# Minibinder changes against a cupin domain-containing protein from Actinotalea sp.

Target sequence: MRAFTIPSSPDQDSDSSGVTLDLLPGAMGASNVNVTHIAAGGTLGTHAPHHRQVFAVVSGRGRIQLVGGESYEIEAGMLVLWEAGEVHQTWATTEMTVVVMENLGVLDFAGRFPEIDLGATVGVADG

Starting binder: SRRAQERLRADLRRFLESAKRRPGATYDELAGEVAAILERHPVAGDLLRRFRRAAENPPERTPKLVKILVEALIILADVAIEQ

The two are predicted to dock like this:
Amino acid sequence: MRAFTIPSSPDQDSDSSGVTLDLLPGAMGASNVNVTHIAAGGTLGTHAPHHRQVFAVVSGRGRIQLVGGESYEIEAGMLVLWEAGEVHQTWATTEMTVVVMENLGVLDFAGRFPEIDLGATVGVADG
Amino acid sequence: SRRAQERLRADLRRFLESAKRRPGATYDELAGEVAAILERHPVAGDLLRRFRRAAENPPERTPKLVKILVEALIILADVAIEQ
């Protein structure tokens, strides 16, 4: 499991105003994409993805944990990359909206998604 | 090798089928059987360490969790074949 900052920038098109773009990784090959809404106090129960999975937090905040690992806070502006077979659970602290993309091909993160060291930045307050 | 990974997956799938017929089996009995399977398959490599770490401090000590962990092991073994 790895985590990244979602790049957010104003639309630089001269014909746009008041528009901000939040980027997702480029995906080549077959993908399944959904928007998941989790009520405050809700959970995505323990499971493992069958393929690499982008878990992009659009709004709200919550927590993630690998089984046998540490738990980490997540929030809007963060993207979690789950590898196939990573058994984990997610909890929503507030109402949380996420974009989930399961990709069978190639994801392109090159140079546009700053990686977050969860051990140094998010997990310190976790008991 | 591909054949060794197929043998590992076959043993893990047989474990899942066997576990369905034993509703009274405990978490510790089932987890011990999975570790024994992984120990006898050299191709398992790091999977045994990963399984033990996950099984040592589970979110719940249930047969269902063991089954979820084994399904993940099968996924990981399948990924190695597709490469």

All structures and outcomes here are model predictions, and none comes from an experiment.

## The binder's loop and helices 3 and 4

P59F is predicted to impair binding. In the starting design, our first baseline, the binder's loop residue Pro59 rests against target Val67. With phenylalanine there, the complex has no reliable pose. The change adds bulk and frees a backbone that proline restrains, but the contacts don't show whether either is responsible.

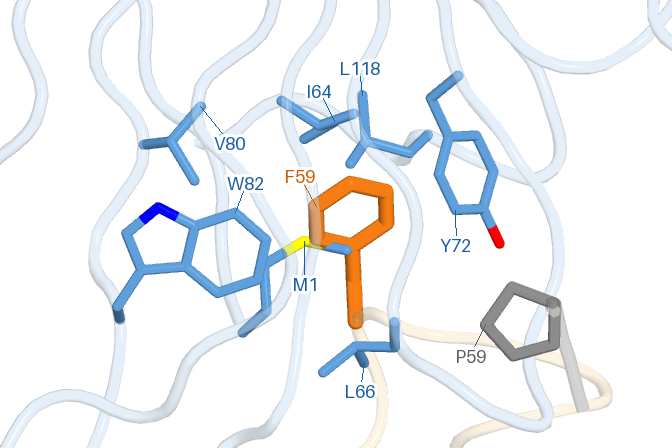
P59F overlaid on the baseline pose, with the old side chain in gray, the new one in orange and target residues, including Ile64, Leu66 and Trp82, in blue. Dashes in these pictures mark polar contacts in a single prediction; the discussion ignores those that don't recur across predictions.

The L69Q/I75L mutant is also expected to weaken binding. Both positions are on helix 4, where Leu69 meets target Val87 and Ile75 lies against target His50, Ala84 and Gly85. The mutant cannot be placed with confidence. Glutamine brings a polar group to a greasy contact and leucine branches differently from isoleucine, so either could spoil the fit.

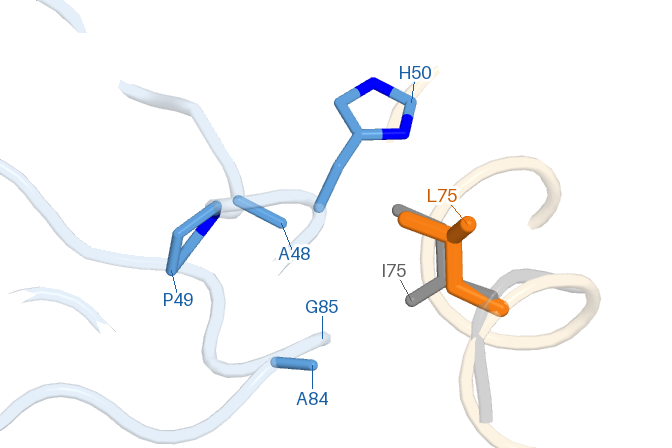
I75L superimposed on the baseline pose near target His50, Ala84 and Gly85.

For R53W/L69R, the prediction is again impaired binding. Arg53 on helix 3 originally leans on target Gly68, and the mutant has no dependable docking position. A charge in place of Leu69 is plausibly a poor partner for target Val87, though the rigid tryptophan may contribute too.

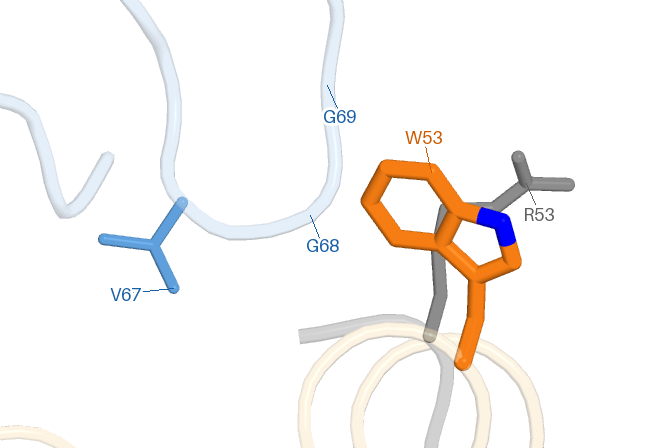
R53W overlaid on the baseline pose beside target Val67, Gly68 and Gly69.

A72L/I75Q is predicted to impair binding as well. Binder Ala72 and Ile75 both sit against target Gly85, and no convincing pose remains once they change. Glycine has no side chain, so a helix can approach it closely. Leucine might block that approach, while glutamine gives up some of isoleucine's nonpolar surface.

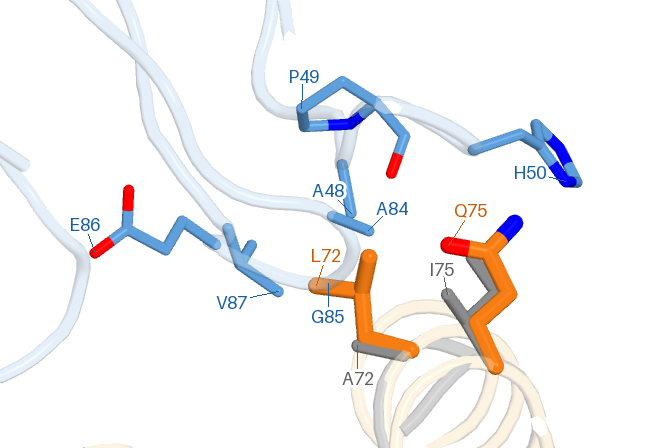
A72L/I75Q placed on the baseline pose, facing target His50, Ala84, Gly85 and Val87.

Predicted binding also falls with L65W/A72D. In the baseline, binder Leu65 only grazes target Thr46 and Ala72 touches target Gly85, whereas the mutant's placement is uncertain. Aspartate would be costly to bury against a backbone and tryptophan needs plenty of room, but their effects can't be separated.

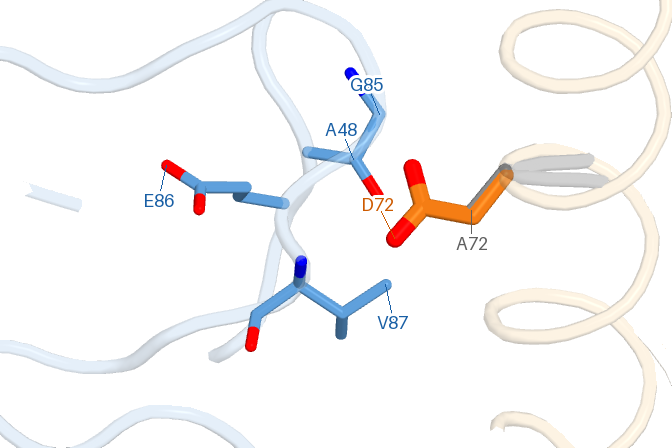
A72D laid over the baseline pose near target Ala48, Gly85, Glu86 and Val87.

## Around target Val67 and Gly85

P59H leaves predicted binding about the same. The histidine keeps proline's contact with target Val67, reaches target Trp91, and hydrogen bonds to target Thr46 and Gln89. Binder Asn57 gains a backbone-to-backbone hydrogen bond with target Gly68 and binder Leu65 meets target Val67, while binder Arg53 loses its packing against Gly68. The cost of stripping water from polar groups may offset the gains. The starting design remains the baseline.

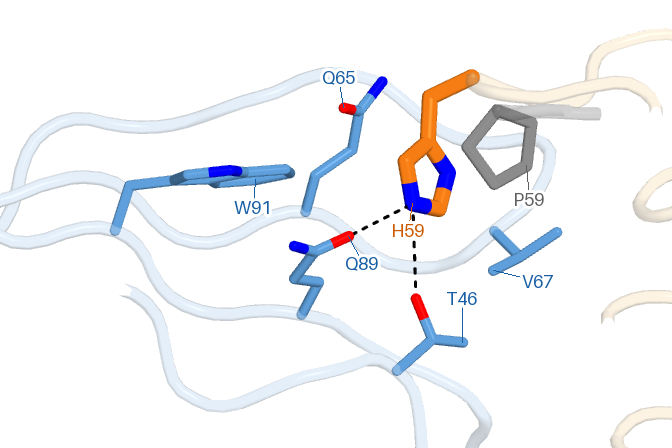
P59H with target Thr46, Gln65, Val67, Gln89 and Trp91.

A72G is predicted to improve binding and becomes the baseline. Where alanine pressed on target Gly85, glycine only brushes target Ala48, Gly85 and Val87, and binder Leu69 now reaches target Val67. Glycine usually destabilizes a helix, but removing the methyl group may let helix 4 settle more snugly. That reading also fits the mutants carrying leucine or aspartate here.

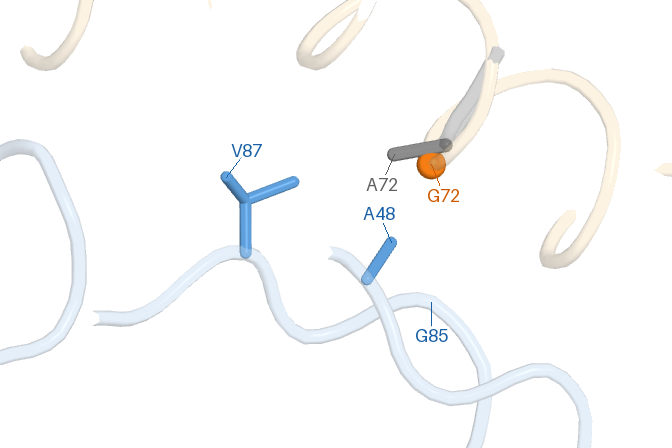
A72G opposite target Ala48, Gly85 and Val87.

A54V/L69W is predicted to impair binding severely. Binder Ala54 touches target Val67, and Leu69 bridges target Val67 and Val87. Enlarging both leaves no trustworthy pose. Since both replacements are hydrophobic, crowding is the likelier explanation, though it can't be pinned on either one.

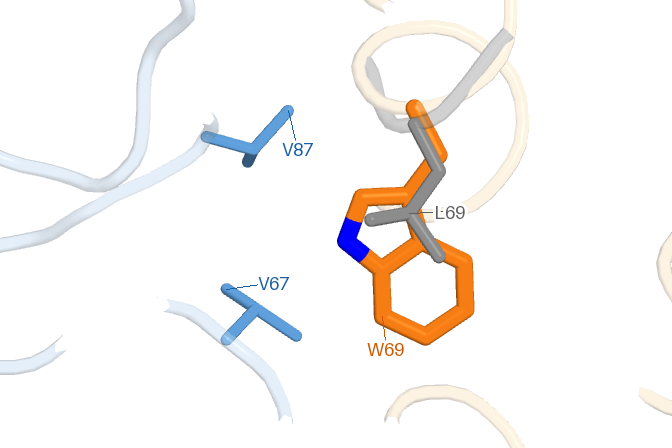
L69W overlaid on the baseline pose next to target Val67 and Val87.

With P59F/L65M, binding is predicted to improve, and both changes carry forward. Proline reached just target Val67, but Phe59 spreads across target Thr46, Gln65, Leu66, Val67, Gln89 and Trp91, a mostly strand-built surface that seems to suit a flat ring. Binder Met65 rests on target Thr46, which leucine hardly touched, and the backbone hydrogen bond between binder Asn57 and target Gly68 appears.

P59F alone scattered the predicted pose of the starting design, so context matters. Gly72, Met65 or both may be what lets the ring fit.

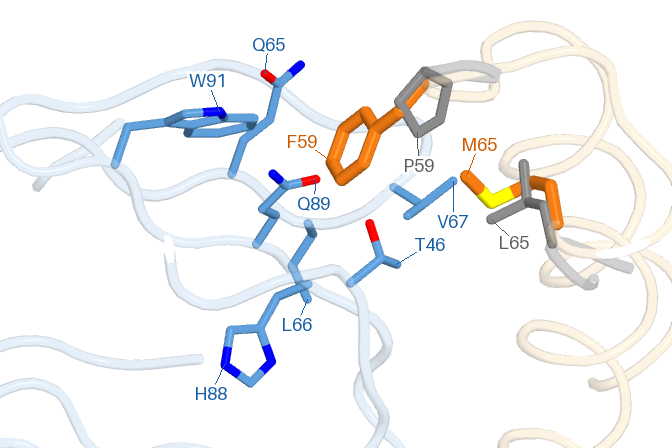
P59F/L65M against target Thr46, Gln65, Leu66, Val67, Gln89 and Trp91.

F59T/I75G brings a large predicted loss of binding. It removes the ring from the surface around target Trp91 and the side chain that covers target His50, Ala84 and Gly85. No reliable pose survives, probably because the smaller residues leave too little to pack at separate parts of the interface.

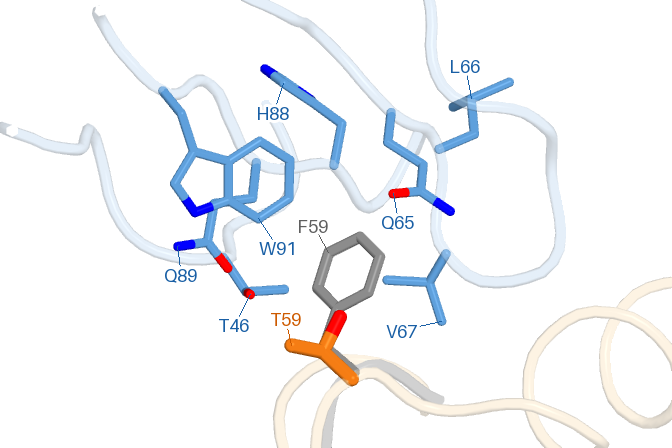
F59T superimposed on the baseline pose near target Thr46, Val67, Gln89 and Trp91.

R53Q/I68F, too, is predicted to impair binding sharply. In this baseline, binder Arg53 hydrogen bonds to the backbone of target Gly68, and binder Ile68 on helix 4 sits against target Thr46. The mutant has no well-defined docking position. Glutamine may be too short to keep the bond, or phenylalanine too large for the space.

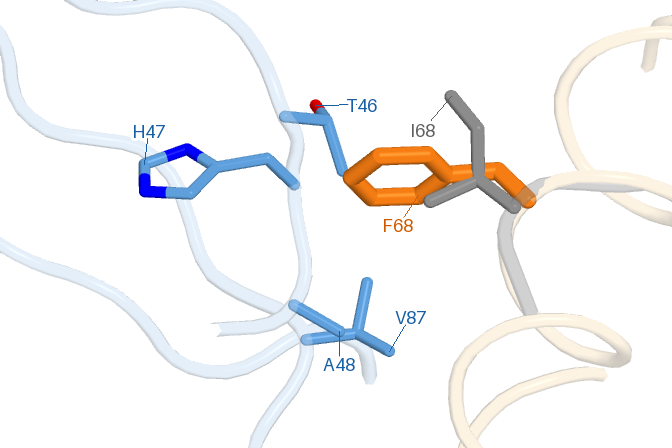
I68F overlaid on the baseline pose beside target Thr46, His47, Ala48 and Val87.

## The outer positions and the target's 84–86 loop

D46E makes essentially no difference to predicted binding, and the baseline stays. Neither aspartate nor glutamate at this helix 3 position holds a steady contact with the target, and the charge is unchanged.

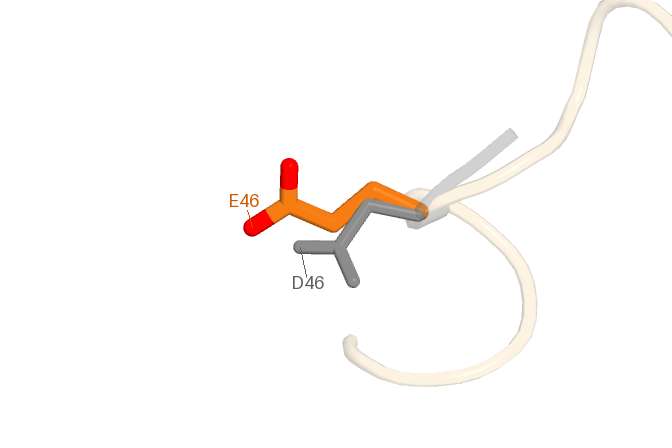
D46E, with no target residue close enough to draw.

Q5L/L76M is predicted to improve binding greatly, giving a new baseline. On helix 4, Leu76 touched target Gly85, while Met76 extends to target Glu86 as well. Binder Ile68 also picks up target Val87. Methionine's flexible, unbranched chain may follow this target loop better. Position 5 on helix 1 has no lasting target contact before or after, which makes L76M the more obvious candidate, but an indirect effect of Q5L can't be excluded.

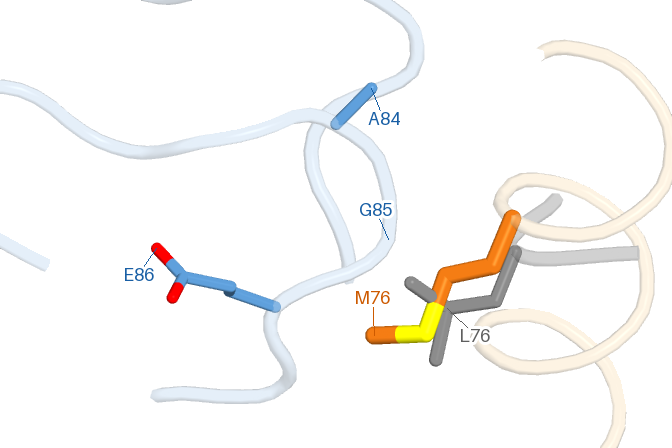
L76M alongside target Ala84, Gly85 and Glu86.

The double reversion F59P/G72A is expected to weaken binding substantially. Binder Pro59 retreats to target Val67 alone, and Ala72 presses on target Gly85 again. The backbone bond from binder Asn57 to target Gly68 disappears, and binder Met65 and Leu69 both let go of target Val67. This suggests that the ring and the glycine, taken together, also help seat their neighbors.

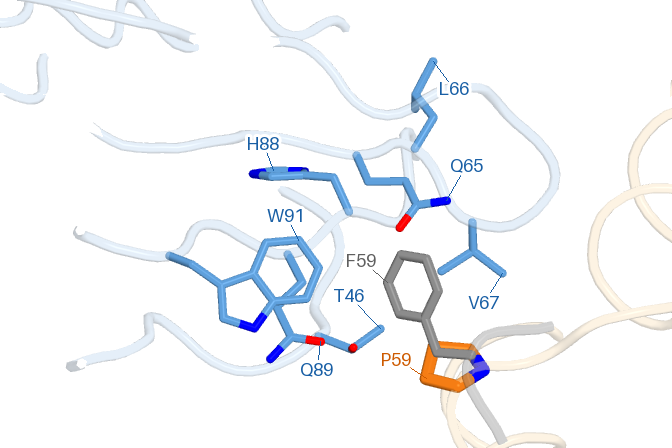
F59P with target Thr46, Gln65, Leu66, Val67, Gln89 and Trp91.

A54T/M76Q is predicted to impair binding. Binder Thr54 keeps alanine's contact with target Val67, but Gln76 only skims target Ala84, Gly85 and Glu86. Glutamine is about as long as methionine, so the looser contact hints that nonpolar character matters here. Threonine's added bulk and polarity could also play a part.

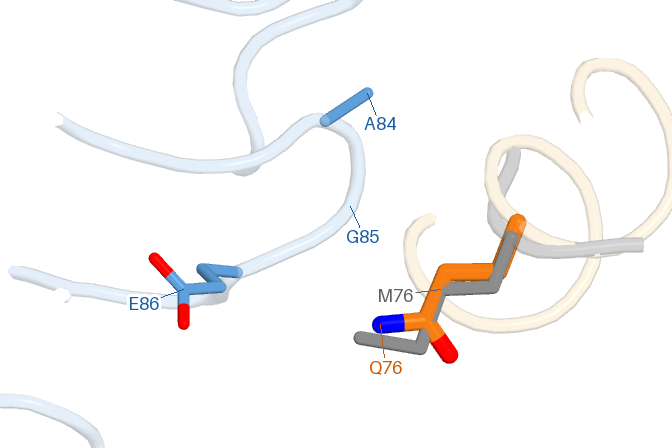
M76Q near target Ala84, Gly85 and Glu86.

E6R has no appreciable effect on predicted binding and is not kept. This helix 1 position makes no steady target contact with either charge. Elsewhere, binder Arg53 gains a hydrogen bond to the backbone of target Gly68 and binder Ile68 loses target Thr46, shifts with no evident link to the change.

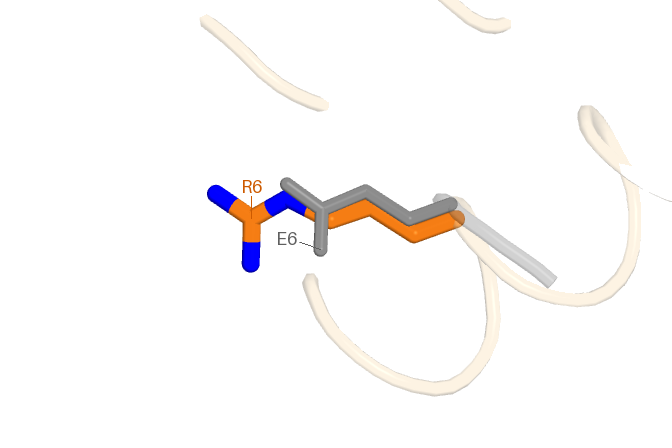
E6R, with no target residue near enough to show.

## The whole interface

The best design carries Q5L/P59F/L65M/A72G/L76M. It is predicted to bind far better than the starting design, with a confidently modelled interface.

Final binder: SRRALERLRADLRRFLESAKRRPGATYDELAGEVAAILERHPVAGDLLRRFRRAAENPFERTPKMVKILVEGLIIMADVAIEQ

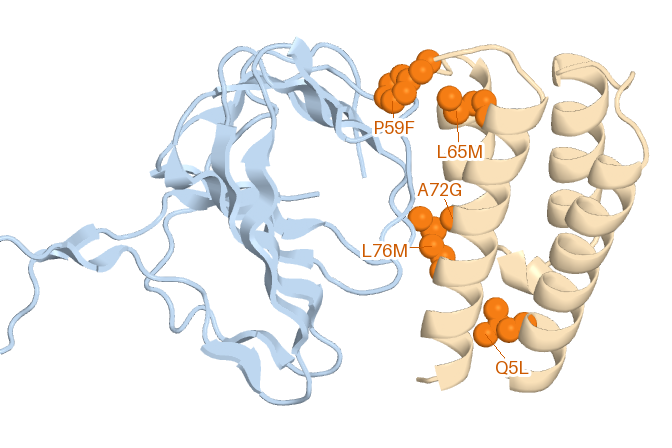
The final complex, with the target in pale blue, the binder in pale orange and the side chains that differ from the start as orange spheres.

For this target, the predictions favor close, mostly nonpolar packing. In the binder's loop, that means Phe59 lying across the surface around target Val67 and Trp91, provided Gly72 and Met65 accompany it, with Asn57 bonding backbone to backbone with target Gly68. Small Ala54 and aliphatic Met65, Ile68 and Leu69 cover the patch formed by target Thr46, Val67 and Val87.

Opposite target Gly85, the predictions favor no side chain at binder position 72. Beside it, Ile75 covers target Ala48, His50, Ala84 and Gly85, and flexible Met76 reaches target Glu86.

They disfavor larger residues at binder positions 54, 68 and 72, polar or bulky ones at 69, replacing Ile75, shrinking Phe59 and putting glutamine at 76. Most of these warnings come from paired changes, so they are less certain for any single position. The swaps at binder positions 6 and 46, away from the target, bring no predicted benefit.